The target is a flavodoxin-like domain-containing protein from Bacillota.

Target sequence: MKTLIVYYSYSHGNTKKIAEALAKATEGDIERIETVKKYGPYEETVEVGQAEVQRGECPPLRPMNKDIAGYDVIALGSPTWWYTMAPAMRTFVTTHDFTGKKMIFFTTHGGWPGSAIKHLKNFTHADEVLGTIEVRFDPYGGDEQITPEKDVDAWISMMKKKVRG

Starting binder sequence: MSEKIKMLVRLGKLVLRHAGFSPEAIRLAELIKEIIETNGKASPEKIKEARKLVRYFMNKLIQ

Computed backbone of the complex, before any changes:
Amino acid sequence: MKTLIVYYSYSHGNTKKIAEALAKATEGDIERIETVKKYGPYEETVEVGQAEVQRGECPPLRPMNKDIAGYDVIALGSPTWWYTMAPAMRTFVTTHDFTGKKMIFFTTHGGWPGSAIKHLKNFTHADEVLGTIEVRFDPYGGDEQITPEKDVDAWISMMKKKVRG
Amino acid sequence: MSEKIKMLVRLGKLVLRHAGFSPEAIRLAELIKEIIETNGKASPEKIKEARKLVRYFMNKLIQ
Repeated sequence: MKTLIVYYSYSHGNTKKIAEALAKATEGDIERIETVKKYGPYEETVEVGQAEVQRGECPPLRPMNKDIAGYDVIALGSPTWWYTMAPAMRTFVTTHDFTGKKMIFFTTHGGWPGSAIKHLKNFTHADEVLGTIEVRFDPYGGDEQITPEKDVDAWISMMKKKVRG
Repeated sequence: MSEKIKMLVRLGKLVLRHAGFSPEAIRLAELIKEIIETNGKASPEKIKEARKLVRYFMNKLIQ
């Protein structure tokens, strides 16, 4: 099956790391989404992000190079912001139609995964979910992965099999 | 107190509303209280420790 990985990644590159590994294993295409307006300093973004999440805001995205219509499998990856998906990913899932797609979801978090996977499933109206994972990173180090590499690798190998099968 | 220390206190209060009662949260609460009580003149080591703990909780709130 033809796979597209769509991900948002903010400050540490943690979601990008997982997206790249999944794309390599599935031989999938990859696209990073970006908001039109850049977020400011990290400390301000914690508070701006709280407000955006509380209000259900969907900030405008820069144009994409890939169209989901050309793919059988869509993998969505987001860092966890305030117990849910990042606002950029909220824009993506509310402005696209995933009818008939096989879905993969992955999130990255510092210890508070919240309901991000549940919300991704709900907003996409996903009928067929091939797999989900919540990957934990060290909140002190920012980019140090705490979820064992072998567990992430095993999950990616399972996604590779499901995409082929 | 300085604008940087005022921001540290404000962010400290924000993250503590979500931090529960872990040892990190208890220590940060103690540090924020002392910074307020001294009008931003807690030792440099305590201010550095408070910044580290605020960053720790911020990284849990957004990745």

All structures and binding effects described here are inferred by computation, not measured.

## Candidate 1: R10M, R55H

For binding to the target, R10M with R55H is predicted to be detrimental. The binder's R10 (helix 1) and R55 (helix 3) form salt bridges with target E47 and E43, respectively. M10 only grazes E47, while H55 rests against E43 and loses target Y42. Removing positive charge beside these glutamates probably explains the decline. The starting design remains the parent sequence.

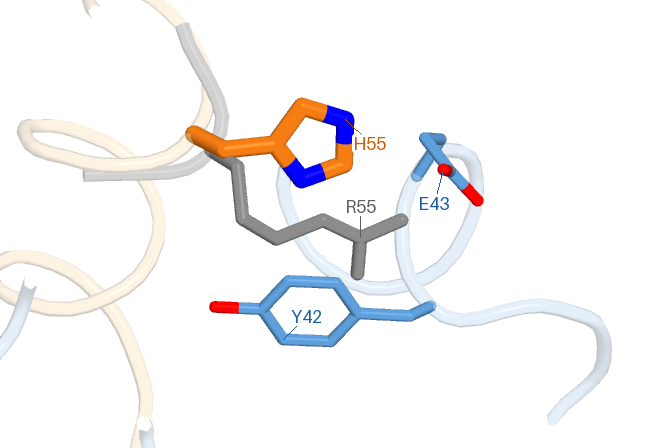
R55H near target Y42 and E43, with the old side chain in gray, the new one in orange and target residues in blue. Dashes in these pictures mark polar contacts in a single prediction; the discussion ignores those that don't recur across predictions.

## Candidate 2: N59H, Q63N

Compared with the parent sequence, the N59H/Q63N variant is predicted to bind more tightly. In helix 3, H59 keeps the hydrogen bond to the target's P139 backbone and adds packing against target H12, Y42 and G142. At the binder's C-terminus, the shorter N63 trades several contacts for hydrogen bonds with target N14, T108 and H109. Either change could supply the gain, and both are carried forward.

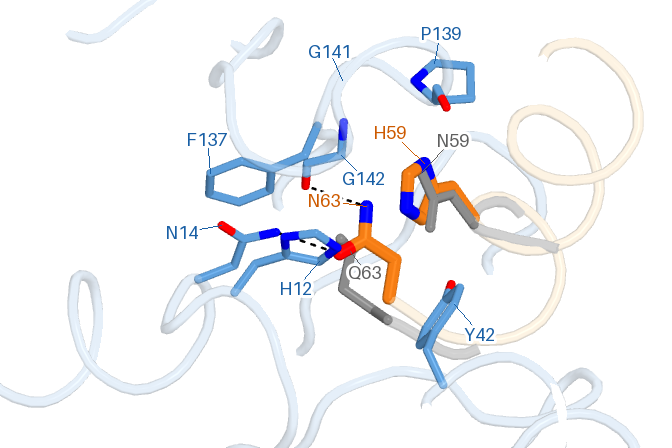
Q63N and N59H among target H12, N14, Y42, P139 and G142.

## Candidate 3: M7I, L11Y, L14E, K60E

With M7I, L11Y, L14E and K60E, predicted affinity falls sharply. In the parent sequence, M7, L11 and L14 of helix 1 together cover target E43, E47 and W82, while binder K60 lies against target W112 and P139. The variant cannot be placed reliably, so its contacts are unknown. Added glutamates may suit this acidic and aromatic surface poorly. None of the changes is kept.

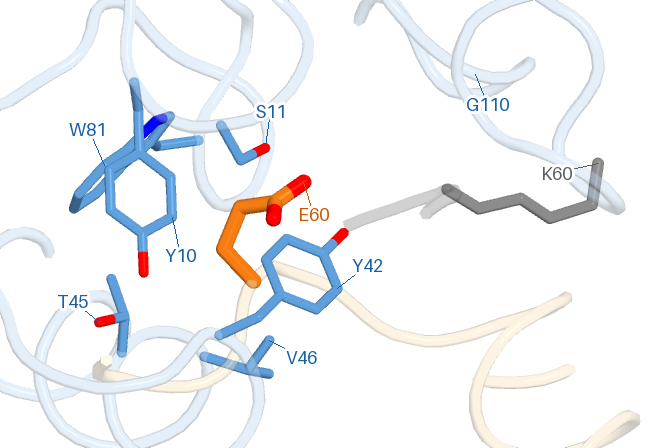
K60E, with the variant overlaid on the earlier design's pose, shown with target Y10, Y42, W81 and G110.

## Candidate 4: M58E

Once M58E is made, the modelled interaction is severely undermined. The binder's M58, in helix 3, nestles against target Y42, E43 and V46, whereas the variant has no dependable binding geometry. A carboxylate here would probably be both partly buried and repelled by E43. The parent sequence retains methionine.

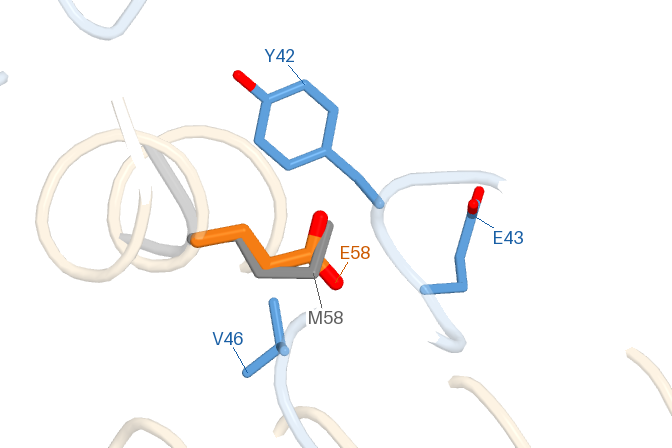
M58E beside target Y42, E43 and V46.

## Candidate 5: F57L, H59N

Introducing F57L and H59N makes the binder a looser predicted partner. In helix 3, L57 keeps little of the contact that F57 makes with target W112. Returning to N59 preserves hydrogen bonding to target Y42 and P139 but gives up packing against H12, Y42 and G142. Both rings may provide useful surface, although their effects are not separated. Neither change is kept.

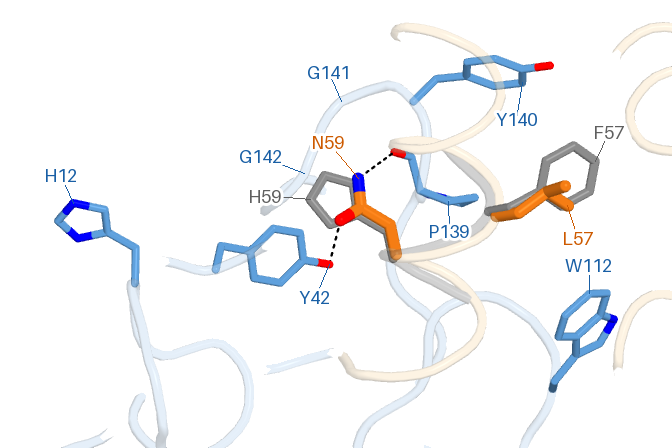
H59N and F57L with target H12, Y42, W112, P139 and G142.

## Candidate 6: L61V

As far as predicted binding goes, L61V is about neutral. At the end of helix 3, valine keeps the backbone hydrogen bond to target W82 and still touches W82 and W112, but no longer reaches Y83. That contact may be dispensable, or offset by new packing of binder R10 and L14 against target E47. Leucine stays.

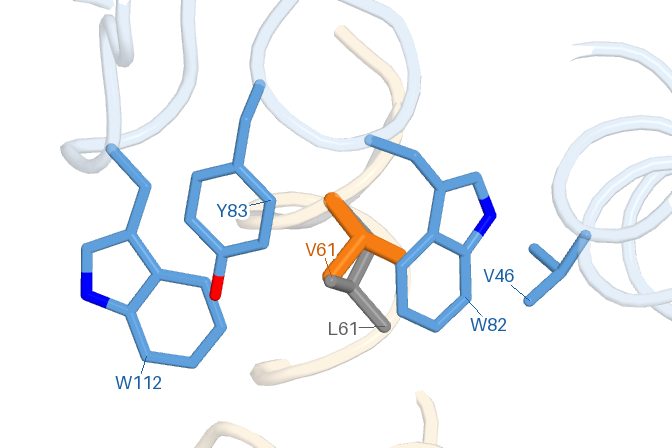
L61V with target V46, W82, Y83 and W112.

## Candidate 7: R10T, L14Q, K52M, Y56E

The R10T/L14Q/K52M/Y56E variant is expected to bind far more weakly than the parent sequence. The changes replace the binder's salt-bridge partner for target E47 (R10), its nonpolar contact with target W82 (L14), and the side chains lying against target Y140 (K52 and Y56). No trustworthy arrangement of the complex emerges. Disturbing both helices at once is a plausible cause, and the set is discarded.

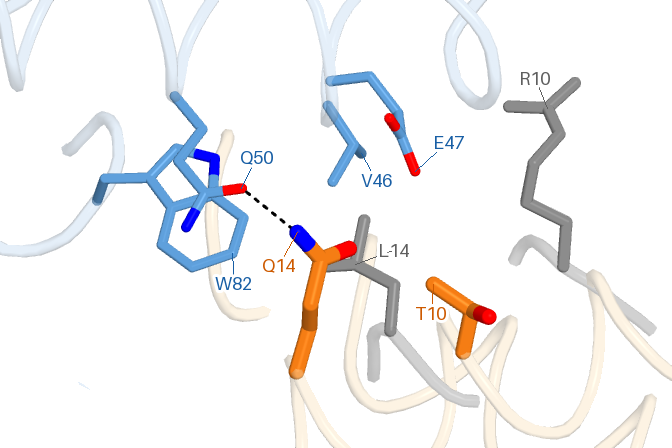
L14Q and R10T near target V46, E47, Q50 and W82.

## Candidate 8: I62M

With I62M, predicted affinity rises. This residue of the binder's C-terminal loop occupies a largely hydrophobic pocket formed by target Y42, T45, V46 and W81. Methionine keeps those contacts and the backbone hydrogen bond to Y42, and touches target Y10 in place of W82. Its longer, unbranched chain probably adapts better to the pocket. I62M enters the parent sequence.

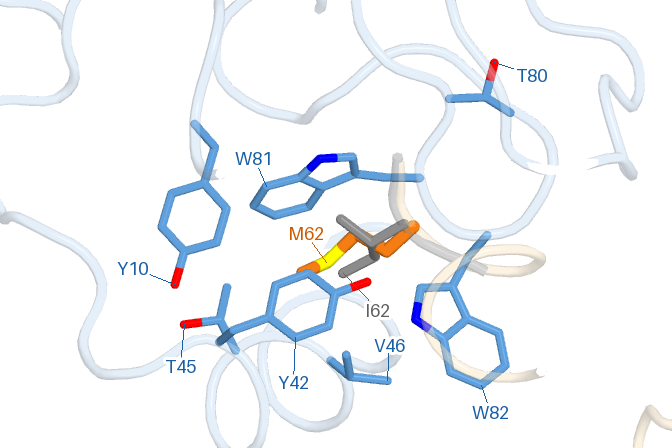
I62M among target Y10, Y42, T45, V46, W81 and W82.

## Candidate 9: L11N

Once L11N is made, the computed interaction weakens. In helix 1, L11 lies across target E43 and E47, while asparagine only brushes E43. Binder M7 also loses its contact with E43. Leucine likely covers the nonpolar stems of these glutamates better than a small amide can. The change is not adopted here.

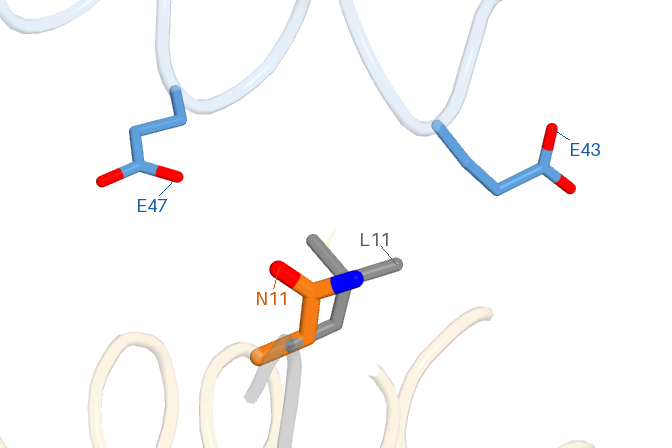
L11N opposite target E43 and E47.

## Candidate 10: E24L, M62F

If E24L and M62F are introduced, the target is expected to hold the binder more loosely. Position 24, in helix 2, only skims target Y140 with either side chain. F62 keeps methionine's pocket contacts and adds target W82, but hydrogen bonds from binder M58 to target Y42 and from binder H59 to target H12 disappear. The rigid ring may displace its neighbours. Both changes are dropped.

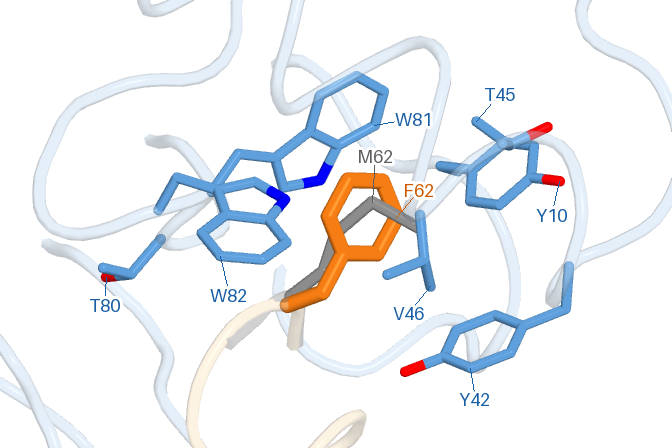
M62F among target Y10, Y42, T45, V46, W81 and W82.

## Candidate 11: R55W, L61I

In terms of binding, R55W with L61I is computed to be detrimental. W55 gives up the salt bridge to target E43 and instead engages target Y140. I61 loses target Y83, and binder H59 and N63 lose hydrogen bonds to the target's P139–G142 loop. Since L61V loses Y83 with little effect, R55W is the likelier cause, though it is not isolated. The parent sequence stands.

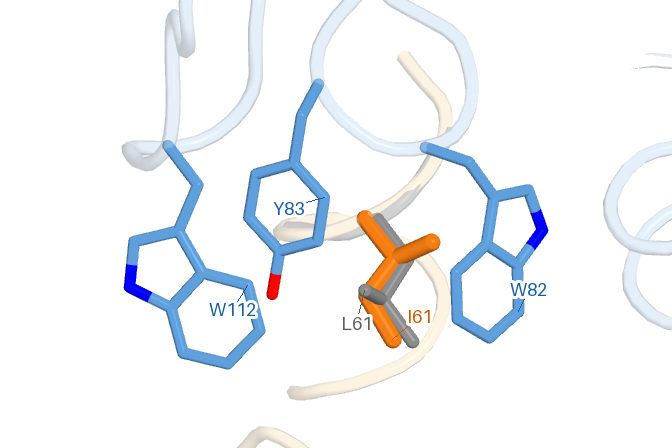
L61I beside target W82, Y83 and W112.

## Candidate 12: P44D

The P44D variant and the parent sequence are predicted to bind about equally well. Binder position 44 lies early in helix 3, where neither proline nor aspartate makes a lasting contact with the target, which fits the neutral result. The parent sequence is unchanged.

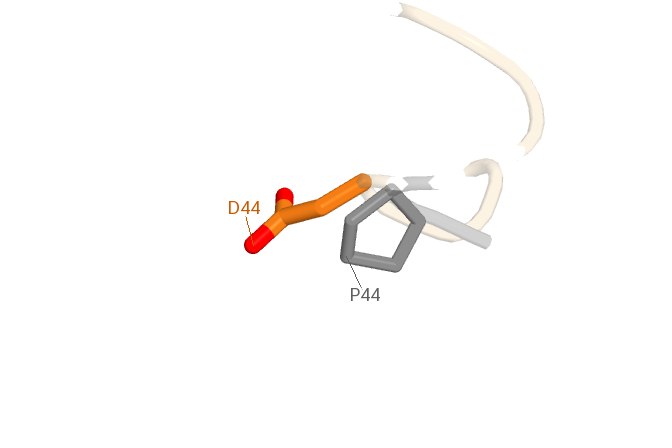
P44D, with no target residue near enough to be drawn.

## Candidate 13: L11N, F21K, P44D, M58I

With L11N, F21K, P44D and M58I, computed affinity goes up. N11 exchanges leucine's packing for a hydrogen bond to the target's E43 backbone. I58 stays against target Y42 and V46, but loses the E43 contact and the backbone hydrogen bond to Y42. Binder L14 gains target V46, and binder M62 shifts from target Y10 to W82. The binder's K21, in a loop, and D44 make no persistent contact.

Alone, L11N is unfavorable and P44D neutral, so one possibility is that I58 reseats the helices in a way that suits N11. No single change can be credited, and all four are carried forward.

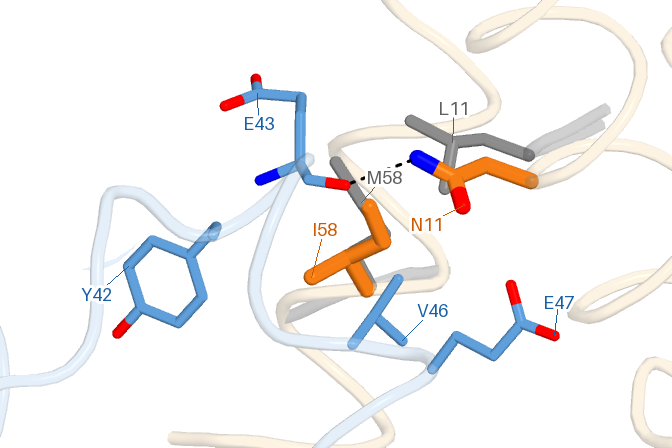
M58I and L11N with target Y42, E43, V46 and E47.

## Candidate 14: L14M, Y56M, F57L, K60R

Once L14M, Y56M, F57L and K60R are made, the predicted interaction is greatly weakened. In the parent sequence, L14 meets target V46, E47 and W82, while binder Y56, F57 and K60 together cover target W112, P139 and Y140. The variant's placement is too uncertain to assign contacts. Losing aromatic side chains against this ring-rich surface may contribute. The set is rejected.

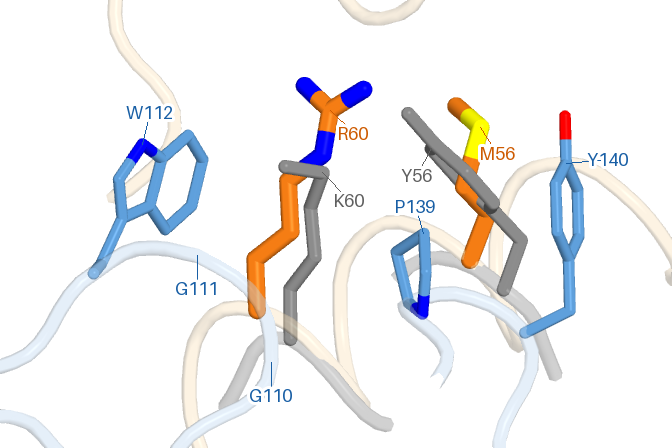
K60R and Y56M near target G110, G111, W112, P139 and Y140.

## Candidate 15: E30K, Y56M, L61F, M62F

Building in E30K, Y56M, L61F and M62F yields a much looser partner in the model. Position 30, in helix 2, stays off the interface, and M56 and F61 retain their predecessors' partners. F62 reaches target Y10 but loses W82 and its backbone hydrogen bond to Y42. Binder R55, H59 and N63 also lose interactions with target E43, Y42 and G142, respectively. Crowding by the adjacent phenylalanines is a possible explanation. Nothing is carried forward.

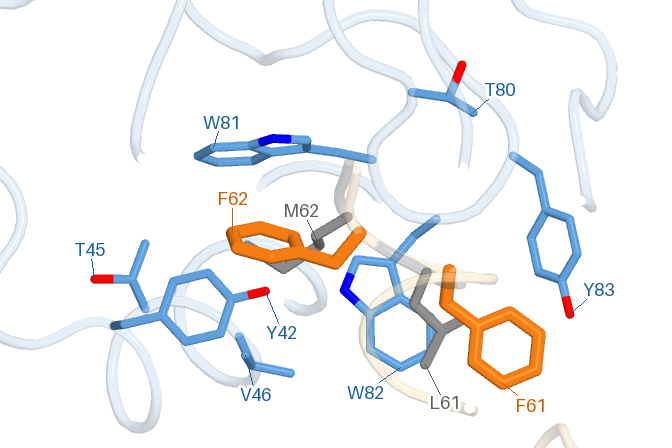
M62F and L61F with target Y42, T45, V46, W81, W82 and Y83.

## Candidate 16: N11H, M62W

For predicted binding, N11H with M62W is strongly detrimental. H11 keeps the hydrogen bond to target E43 and adds contacts with V46 and E47. W62 touches more of the pocket, including target Y10, but loses the backbone hydrogen bond to Y42, and binder R55 loses its salt bridge. The contacts alone do not explain so large a decline, although it agrees with the other candidates carrying an aromatic residue at position 62. Neither change is kept.

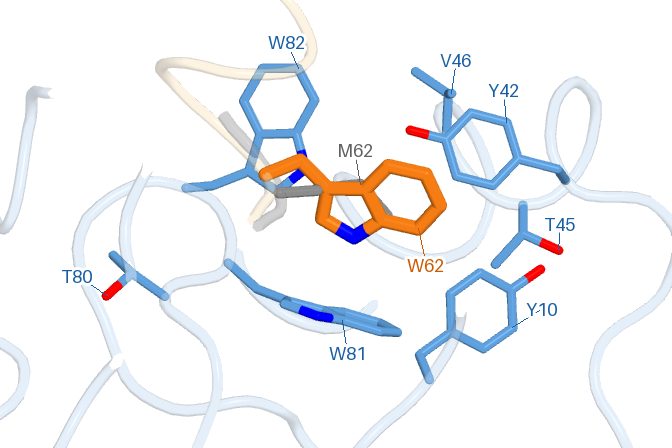
M62W among target Y10, Y42, T45, V46, W81 and W82.

## Final design and target preferences

Candidate 13 is the best design overall and is predicted to bind far better than the start. It carries L11N, F21K, P44D, M58I, N59H, I62M and Q63N.

Final binder sequence: MSEKIKMLVRNGKLVLRHAGKSPEAIRLAELIKEIIETNGKASDEKIKEARKLVRYFIHKLMN

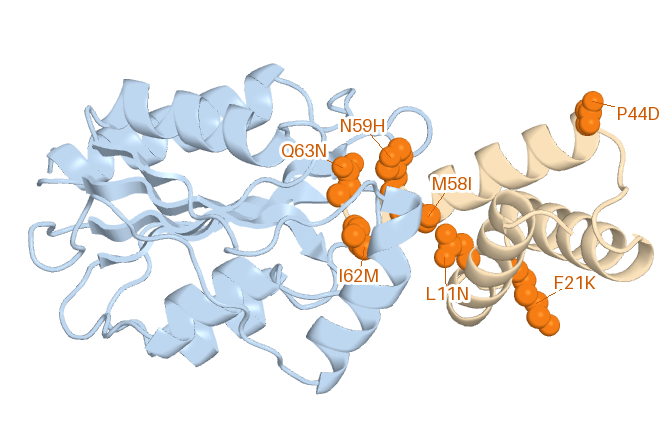
The whole final complex, with the target in pale blue, the binder in pale orange and side chains that differ from the start as orange spheres.

The predictions favor an interface carried by the binder's helix 3 and C-terminal tail. Position 62 does best with a flexible hydrophobic residue, methionine, in the pocket around target V46 and W81. Position 58 suits methionine or isoleucine against target Y42 and V46. Binder H59 and N63 are favored as a pair, supplying ring packing and hydrogen bonds, while leucine or valine serves at 61.

Evidence from combined changes also supports keeping binder R10 and R55 opposite target E47 and E43, leucine at 14 against target W82, and aromatic residues at 56 and 57 against target Y140 and W112. The preference at binder position 11 depends on the accompanying changes, and position 44 accepts proline or aspartate.

The predictions disfavor glutamate at 58 and, less directly, acidic residues at 14, 56 and 60 and aromatic rings at 62. They also argue against bulk that adds contact at the expense of existing hydrogen bonds and salt bridges.